How does a small protein grip a site where exposed hydrophobic side chains on β-strands lie among histidines and charged groups? It has to cover the greasy patches without leaving their polar neighbors unpartnered. That is the problem posed by this DUF6916 domain-containing protein from Geobacteraceae. All structures and effects on binding described here come from computer prediction, not laboratory measurement.

Target sequence: MTKLKKEDFEPHLATVFQVLPSGMEPVPVELVQVEDKSSAALEVFSLMFKGSTDNVFHHDTHRVRHGVMGELEIFLGPVHTGKLDAVYYQAIFSSPRG

The starting design is a 94-residue minibinder: SRKFKVYVGGEEPPDPLSEEELRKVLRERIKKLREIVEKLPPLERYILEDLLDRAQYIVDNYPDLDKMVRDINNIFQSIKDQGLSDDLFYIKIV

Structure prediction before any mutation:
């Protein structure tokens, strides 16, 4: 599987992924949203992950592991949500059409 | 050598760019975004400055142009999604 699609992640909603930030222990995050954001010019989808307020990692291209999907490379980092109980992380995958 | 088209607001660019010209355009875009971000409330500012720092690192240091373009396109869509920019900004390899 050389290109990740929204449909690859949809079966794994509510499951835990392990993010492997450089210099940190693995950080568990839960996939809580998969959303299509495509337009005429771009195929776009986003992932939202929920994590603990402990061990927050920065935006980077992270190695990520999942029990079914295996090892992934995902640009992932915190986004502002106004929610205080957790840190939410977003990944966006975009590809120009044509 | 490889060429790149930079689309802003969906408009077809006049001429393809070289690698060096692309990196210059991207640095200028990041600089303008930093000027907007520095005026935001502290928490929003901290988050978006971190994102722009990673964008800057990628533009300055990635030798693999396919990865650079992929990651930069993803970052700029994230920036748009977070409301920092209204225009559509993306790169195609020609």
């Amino acid at each position: 599987m050389t290109k990740l699609k929204k449909e690859d992640f949809e079966p794994h909603l509510a499951t835990v992924f392990q993010v492997l930030p450089s210099g940190m222990e693995p950080v568990p995050v839960e996939l809580v949203q998969v959303e299509d954001k495509s337009s005429a010019a771009l195929e776009v989808f986003s992932l939202m992950f929920k994590g603990s307020t402990d061990n927050v990692f920065h935006h980077d291209t992270h190695r990520v592991r999942h029990g079914v999907m295996g090892e992934l490379e995902i640009f992932l980092g915190p986004v502002h949500t106004g929610k205080l109980d957790a840190v939410y992380y977003q990944a966006i995958f975009s590809s120009p059409r044509g | 050598s490889r060429k790149f088209k930079v689309y802003v607001g969906g408009e077809e660019p006049p001429d393809p760019l070289s690698e060096e010209e692309l990196r210059k355009v991207l640095r200028e875009r990041i600089k303008k975004l930093r000027e907007i971000v520095e005026k935001l409330p502290p928490l929003e500012r901290y988050i978006l400055e971190d994102l722009l720092d990673r964008a800057q690192y990628i533009v300055d240091n990635y030798p693999d142009l396919d990865k650079m373009v992929r990651d930069i396109n993803n970052i700029f869509q994230s920036i748009k999604d977070q409301g920092l920019s209204d225009d559509l900004f993306y790169i195609k390899i020609v």

The binder meets the target mainly through helices 2 and 3 and strand 2. Each step alters the parent sequence, meaning the best design so far, and is judged against it.

## Step 1: positions 70 and 73

Binder R70, on helix 3, forms a salt bridge with target E73, while binder N73 grazes target S94 and P96. Which direction does predicted binding move with R to S at position 70 and N to H at position 73?

Result: Downward. H73 rests against target P96, but S70 has no lasting partner, and binder D50 loses its hydrogen bonds to target H59. The lost polar contacts may explain the decline, though neither change can be singled out.

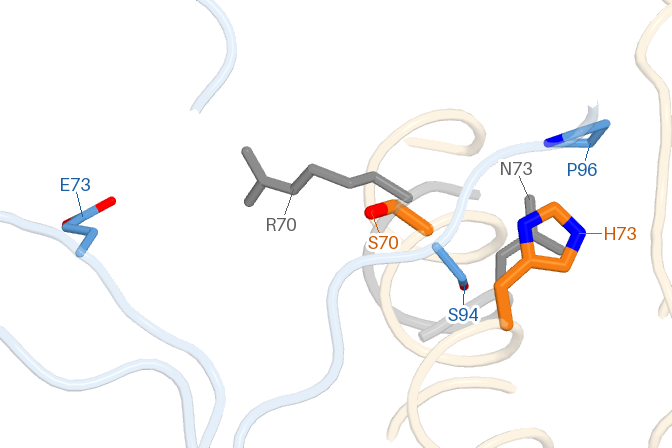
R to S at position 70 and N to H at position 73 near target E73, S94 and P96, with old side chains gray, new ones orange and target residues blue. Only one of the repeated predictions is pictured each time, with dashes for its possible hydrogen bonds; some don't hold up in repeat predictions, and the text doesn't count them.

## Step 2: position 47

Binder I47, on helix 2, lies against target V79 and H80. Is I to Y at position 47 a predicted upgrade?

Result: Yes, an upgrade, and Y47 joins the parent sequence. The tyrosine contacts target P78 and V79. Aromatic rings stack well on proline, so its broad face probably covers this patch better than isoleucine does.

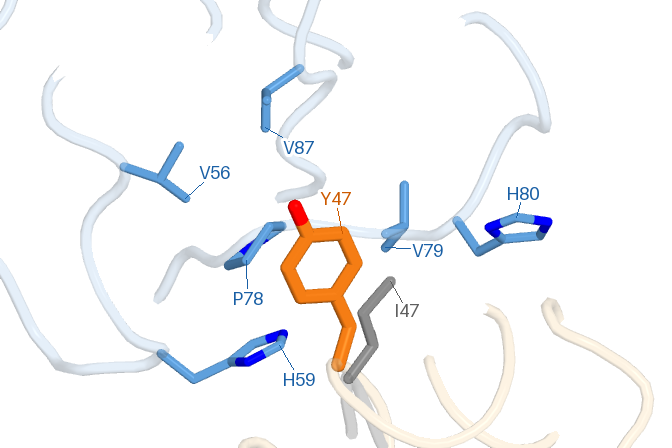
I to Y at position 47, with target P78, V79 and H80.

## Step 3: positions 51 and 62

Binder L51, on helix 2, nestles against target H59 and F75, while the binder's loop residue Y62 brushes target T61. Suppose L to M at position 51 and Y to L at position 62 were introduced. What would happen to predicted binding?

Result: It would weaken sharply. M51 keeps target H59 but loses F75, and L62 makes no stable contact. Flexible methionine may fit the phenylalanine less snugly, although the change at 62 could also contribute.

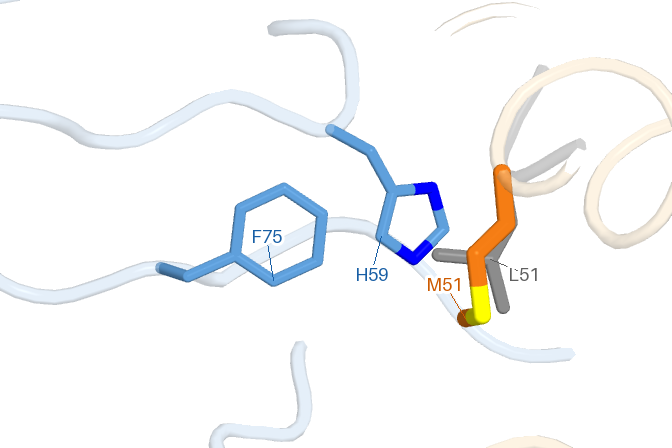
L to M at position 51, with target H59 and F75.

## Step 4: position 78

Binder S78, on helix 3, hydrogen-bonds to target Q90 and touches target I92. What would you expect from S to I at position 78?

Result: Expect roughly unchanged binding, so the parent sequence stays. I78 contacts target F75 and I92, and binder Q82 picks up a hydrogen bond to target Q90. These gains plausibly offset the lost hydroxyl.

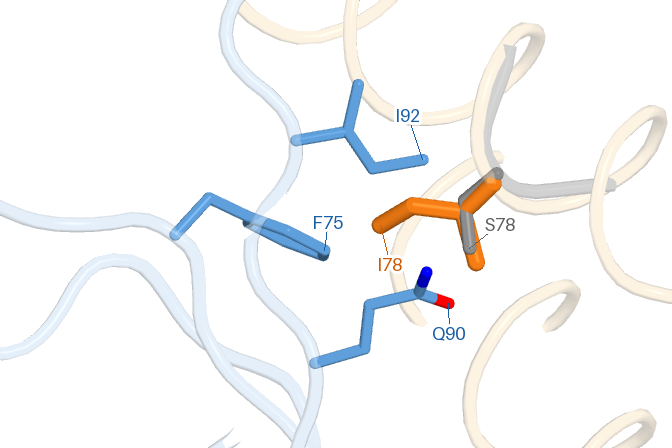
S to I at position 78, with target F75, Q90 and I92.

## Step 5: positions 51 and 58

Binder L51 contacts target H59 and F75, and binder I58, farther along helix 2, only skims F75. Is the variant with L to I at position 51 and I to M at position 58 predicted to improve on the parent sequence?

Result: No, it is roughly equal and is not kept. I51 retains both of leucine's partners, and M58 reaches target F75. Another branched hydrophobic side chain seems acceptable at 51, at least alongside M58.

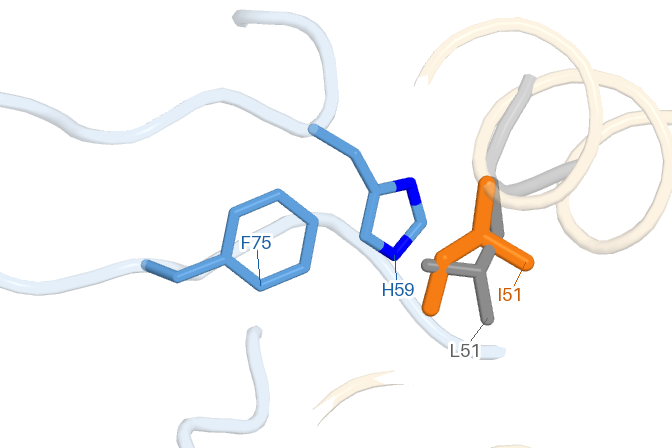
L to I at position 51, with target H59 and F75.

## Step 6: positions 54 and 77

Binder R54, on helix 2, lies along target H59, D60 and F75 and forms a salt bridge with D60. Binder Q77, on helix 3, touches target L42. In what direction, if any, would R to N at position 54 and Q to Y at position 77 move predicted binding?

Result: Downward. N54 keeps target F75 and hydrogen-bonds to the H59 backbone, but no longer reaches D60. Y77 spreads over target K37, L42, V44 and I92 and bonds to the K37 backbone. Either shortening 54 or crowding 77 could outweigh these new contacts.

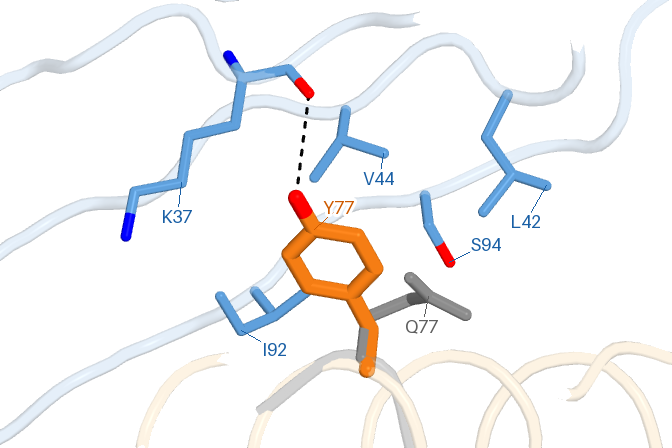
Q to Y at position 77, with target K37, L42, V44 and I92.

## Step 7: position 90

Binder Y90, on strand 2, covers target A41, L42 and P96. Which direction does predicted binding move with Y to I at position 90?

Result: Steeply downward. I90 still meets target L42 and P96 but misses A41. Hydrophobicity alone appears insufficient here, and the ring's width is probably needed to span the patch.

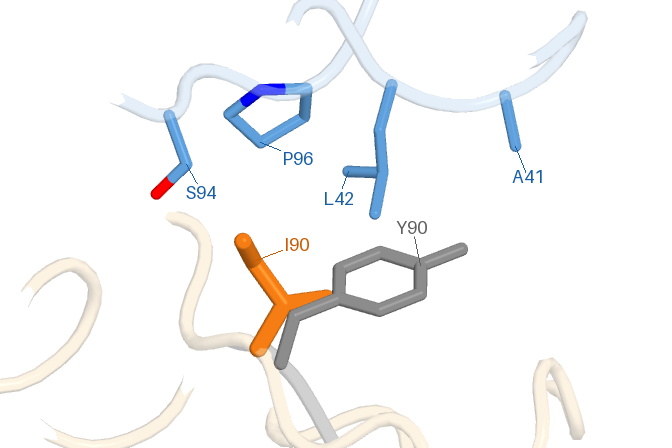
Y to I at position 90, with target A41, L42 and P96.

## Step 8: positions 51 and 78

Binder L51 sits against target H59 and F75, and binder S78 meets target Q90 and I92. Is L to M at position 51 with S to P at position 78 a predicted upgrade?

Result: No, a major downgrade. M51 again loses target F75. P78 in the binder keeps target I92, but both this position and binder D81 stop bonding to target Q90. Proline also lacks the backbone NH that a helix relies on, so both changes are suspect.

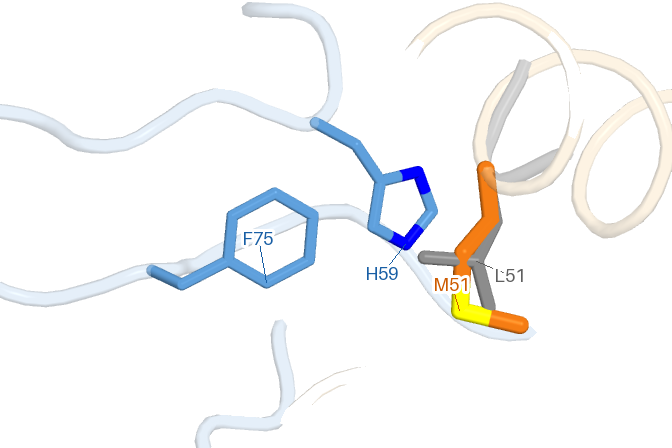
L to M at position 51, with target H59 and F75.

## Step 9: position 73

Binder N73 makes only glancing contact with target S94 and P96. Suppose N to Y at position 73 were introduced. What would happen to predicted binding?

Result: It would weaken greatly. Y73 reaches target L42, V44 and S94, but binder D50 loses its hydrogen bonds to target H59, and binder L51 leaves target F75. Histidine here came with the same D50 losses, suggesting that a ring at 73 disturbs the seating of helix 2.

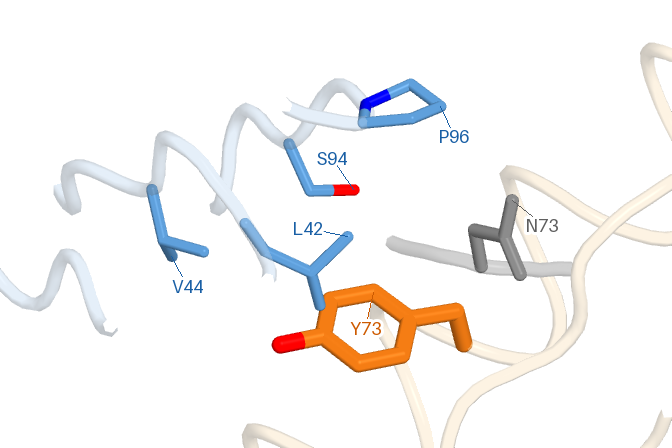
N to Y at position 73, with target L42, V44, S94 and P96.

## Step 10: positions 51 and 92

Binder L51 contacts target H59 and F75. Binder K92, on strand 2, lies against target P96 and hydrogen-bonds to the backbone of target R97. What would you expect from L to W at position 51 and K to I at position 92?

Result: Expect much weaker binding. W51 gives up target F75 for G77 and V79 and hydrogen-bonds to target H59 and the P78 backbone. The binder's I92 finds no steady partner. A misplaced bulky ring, the missing lysine or both could be responsible.

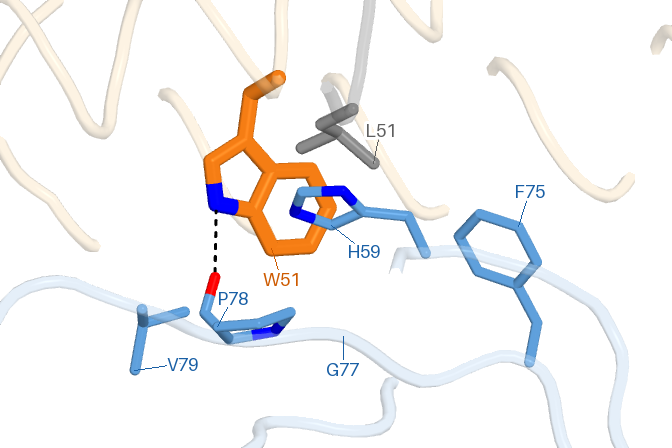
L to W at position 51, with target H59, F75, G77, P78 and V79.

## Step 11: positions 54 and 62

Binder R54 pairs with target D60 and touches H59 and F75, while binder Y62 grazes target T61. Is the variant with R to M at position 54 and Y to W at position 62 predicted to be an improvement?

Result: No, it is roughly equal, and the parent sequence stands. M54 forms no salt bridge but still lies against target D60 and F75, while W62 has no lasting contact. A long side chain may do much of arginine's job, perhaps covering for binder L51, which slips off target F75 here.

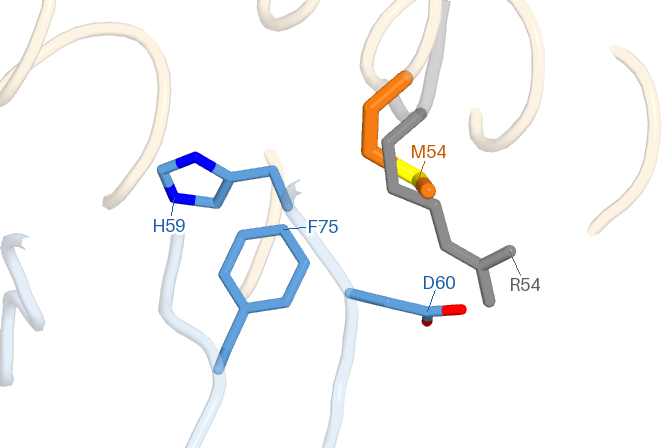
R to M at position 54, with target H59, D60 and F75.

## Step 12: position 51

Binder L51 bridges target H59 and F75. In what direction, if any, would L to A at position 51 move predicted binding?

Result: Downward. A51 touches only target H59. Its methyl group is presumably too short to reach F75, and this lone change supports a real role for leucine's bulk.

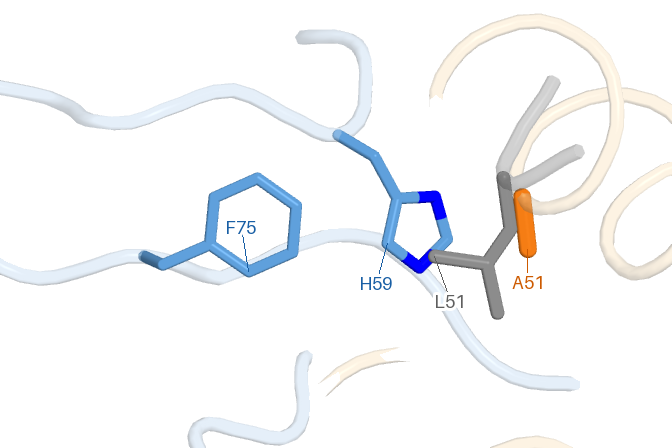
L to A at position 51, with target H59 and F75.

## Step 13: position 54

Binder R54 stretches past target H59 and F75 to its salt bridge with D60. Which direction does predicted binding move with R to I at position 54?

Result: Downward. I54 keeps target H59 and F75 but loses D60. Asparagine also falls short of D60, whereas methionine reaches it in a variant that holds level, so length may matter more than charge.

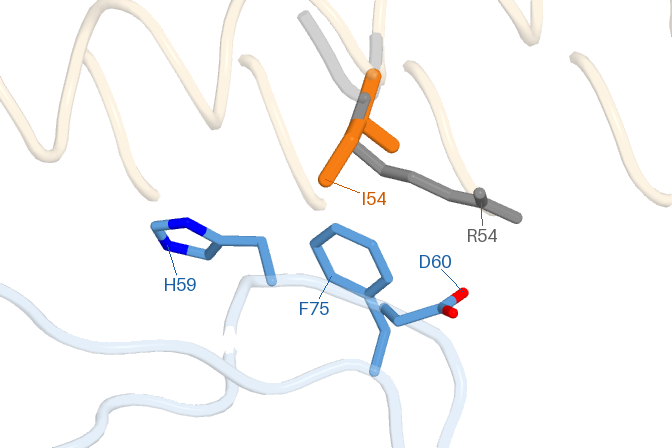
R to I at position 54, with target H59, D60 and F75.

## Step 14: position 92

Binder K92 rests on target P96 and bonds to the R97 backbone. Is K to L at position 92 a predicted upgrade?

Result: No, a severe downgrade. The binder shifts on the target, and L92 merely brushes target L42. Lysine, with its long stem and hydrogen-bonding tip, probably anchors this edge, and its loss could also account for the drop in step 10.

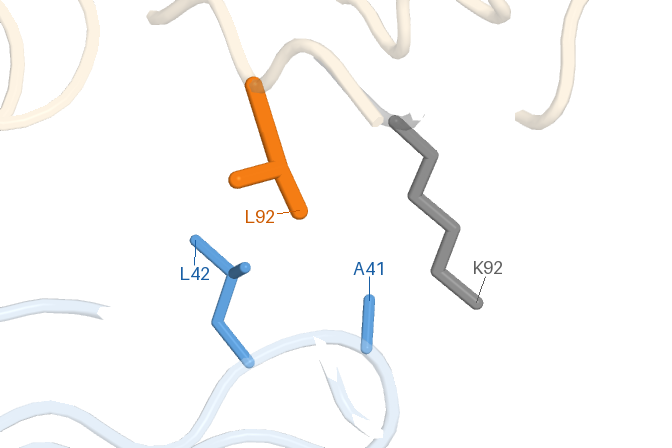
K to L at position 92, with target A41 and L42 and the old binder overlaid on the new pose.

## Step 15: position 74

Binder N74, on helix 3, touches target I92 and F93 and hydrogen-bonds to the target's I92 backbone and to S94 at both backbone and side chain. Suppose N to I at position 74 were introduced. What would happen to predicted binding?

Result: It would weaken. I74 contacts only target F75. An amide can satisfy exposed backbone groups on a strand and a hydrocarbon cannot, which likely explains the decline.

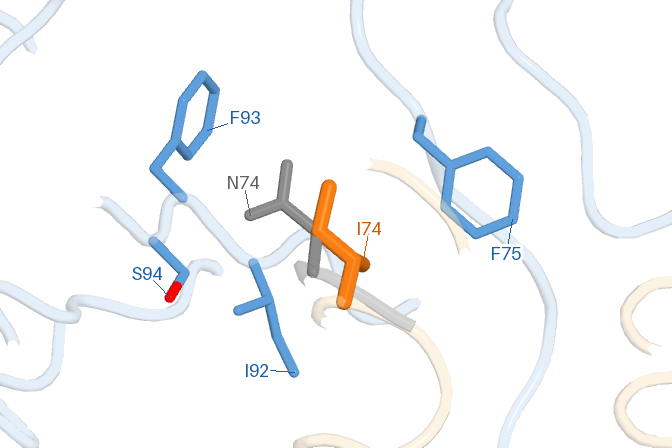
N to I at position 74, with target F75, I92, F93 and S94.

## Step 16: positions 77 and 88

Binder Q77 on helix 3 and binder L88 in a loop both touch target L42. What would you expect from Q to A at position 77 and L to E at position 88?

Result: Expect stronger binding, and both changes enter the parent sequence. E88 keeps target L42 and adds a hydrogen bond to target S39, while A77 only skims target I92 and S94. Of binder N74's hydrogen bonds, just the link to the target's S94 backbone remains. The new polar contact or reduced crowding at 77 may help, but their shares cannot be separated.

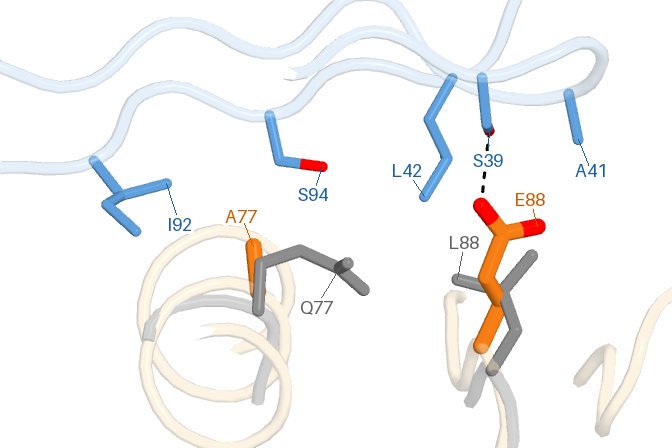
Q to A at position 77 and L to E at position 88, with target S39, L42, I92 and S94.

## Step 17: position 51

Binder L51 still lies against target H59 and F75. Is the variant with L to H at position 51 predicted to improve on the updated parent sequence?

Result: No, it is a step backward. H51 keeps target H59 but loses F75, and binder R70 loses its salt bridge to target E73. A polar ring seems a poor substitute for leucine beside phenylalanine.

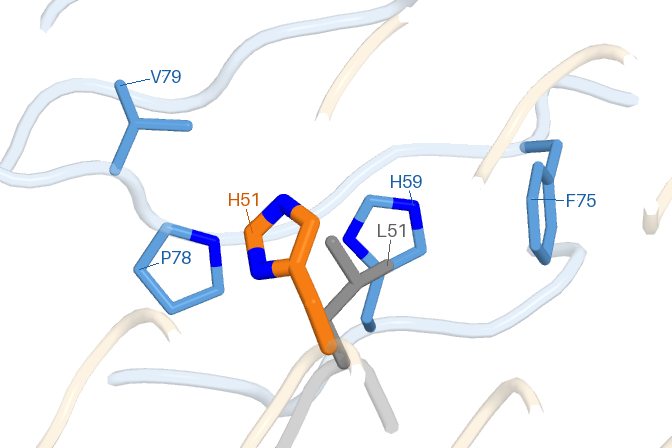
L to H at position 51, with target H59, F75, P78 and V79.

## What this target wants

The best design is the parent sequence from step 16, carrying Y47, A77 and E88. It is predicted to bind far better than the starting design, and its interface is modelled with confidence.

Final sequence: SRKFKVYVGGEEPPDPLSEEELRKVLRERIKKLREIVEKLPPLERYYLEDLLDRAQYIVDNYPDLDKMVRDINNIFASIKDQGLSDDEFYIKIV

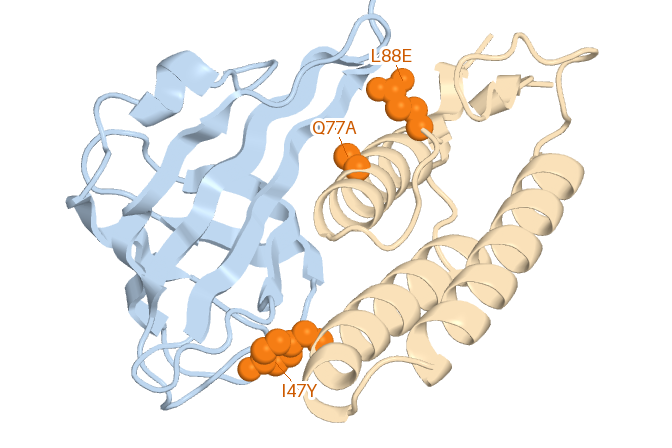
The whole final complex, with the target pale blue, the binder pale orange and side chains that differ from the start as orange spheres.

The predictions favor tyrosines at binder position 47, over target P78, V79 and H80, and at binder position 90, over target A41, L42 and P96. Around target F75, they favor a branched aliphatic residue at binder position 51 and a long side chain at 54 that also reaches target D60.

The favored polar anchors are binder N74 and K92, which bond to the target backbone at S94 and R97. A small residue at binder position 77 does well together with E88, which bonds to target S39. Binder D50, R70 and D81 pair with target H58/H59, E73 and K37 respectively, though none is tested alone. Binder position 78 accepts serine or isoleucine.

The predictions argue against rings at binder position 73, alanine or histidine at 51, shorter side chains at 54, and branched hydrophobic replacements at 74, 90 or 92. Methionine or tryptophan at 51 and proline at 78 also look risky, though they appear only in paired changes. Extra contacts do not reliably help, especially when existing ones are lost elsewhere.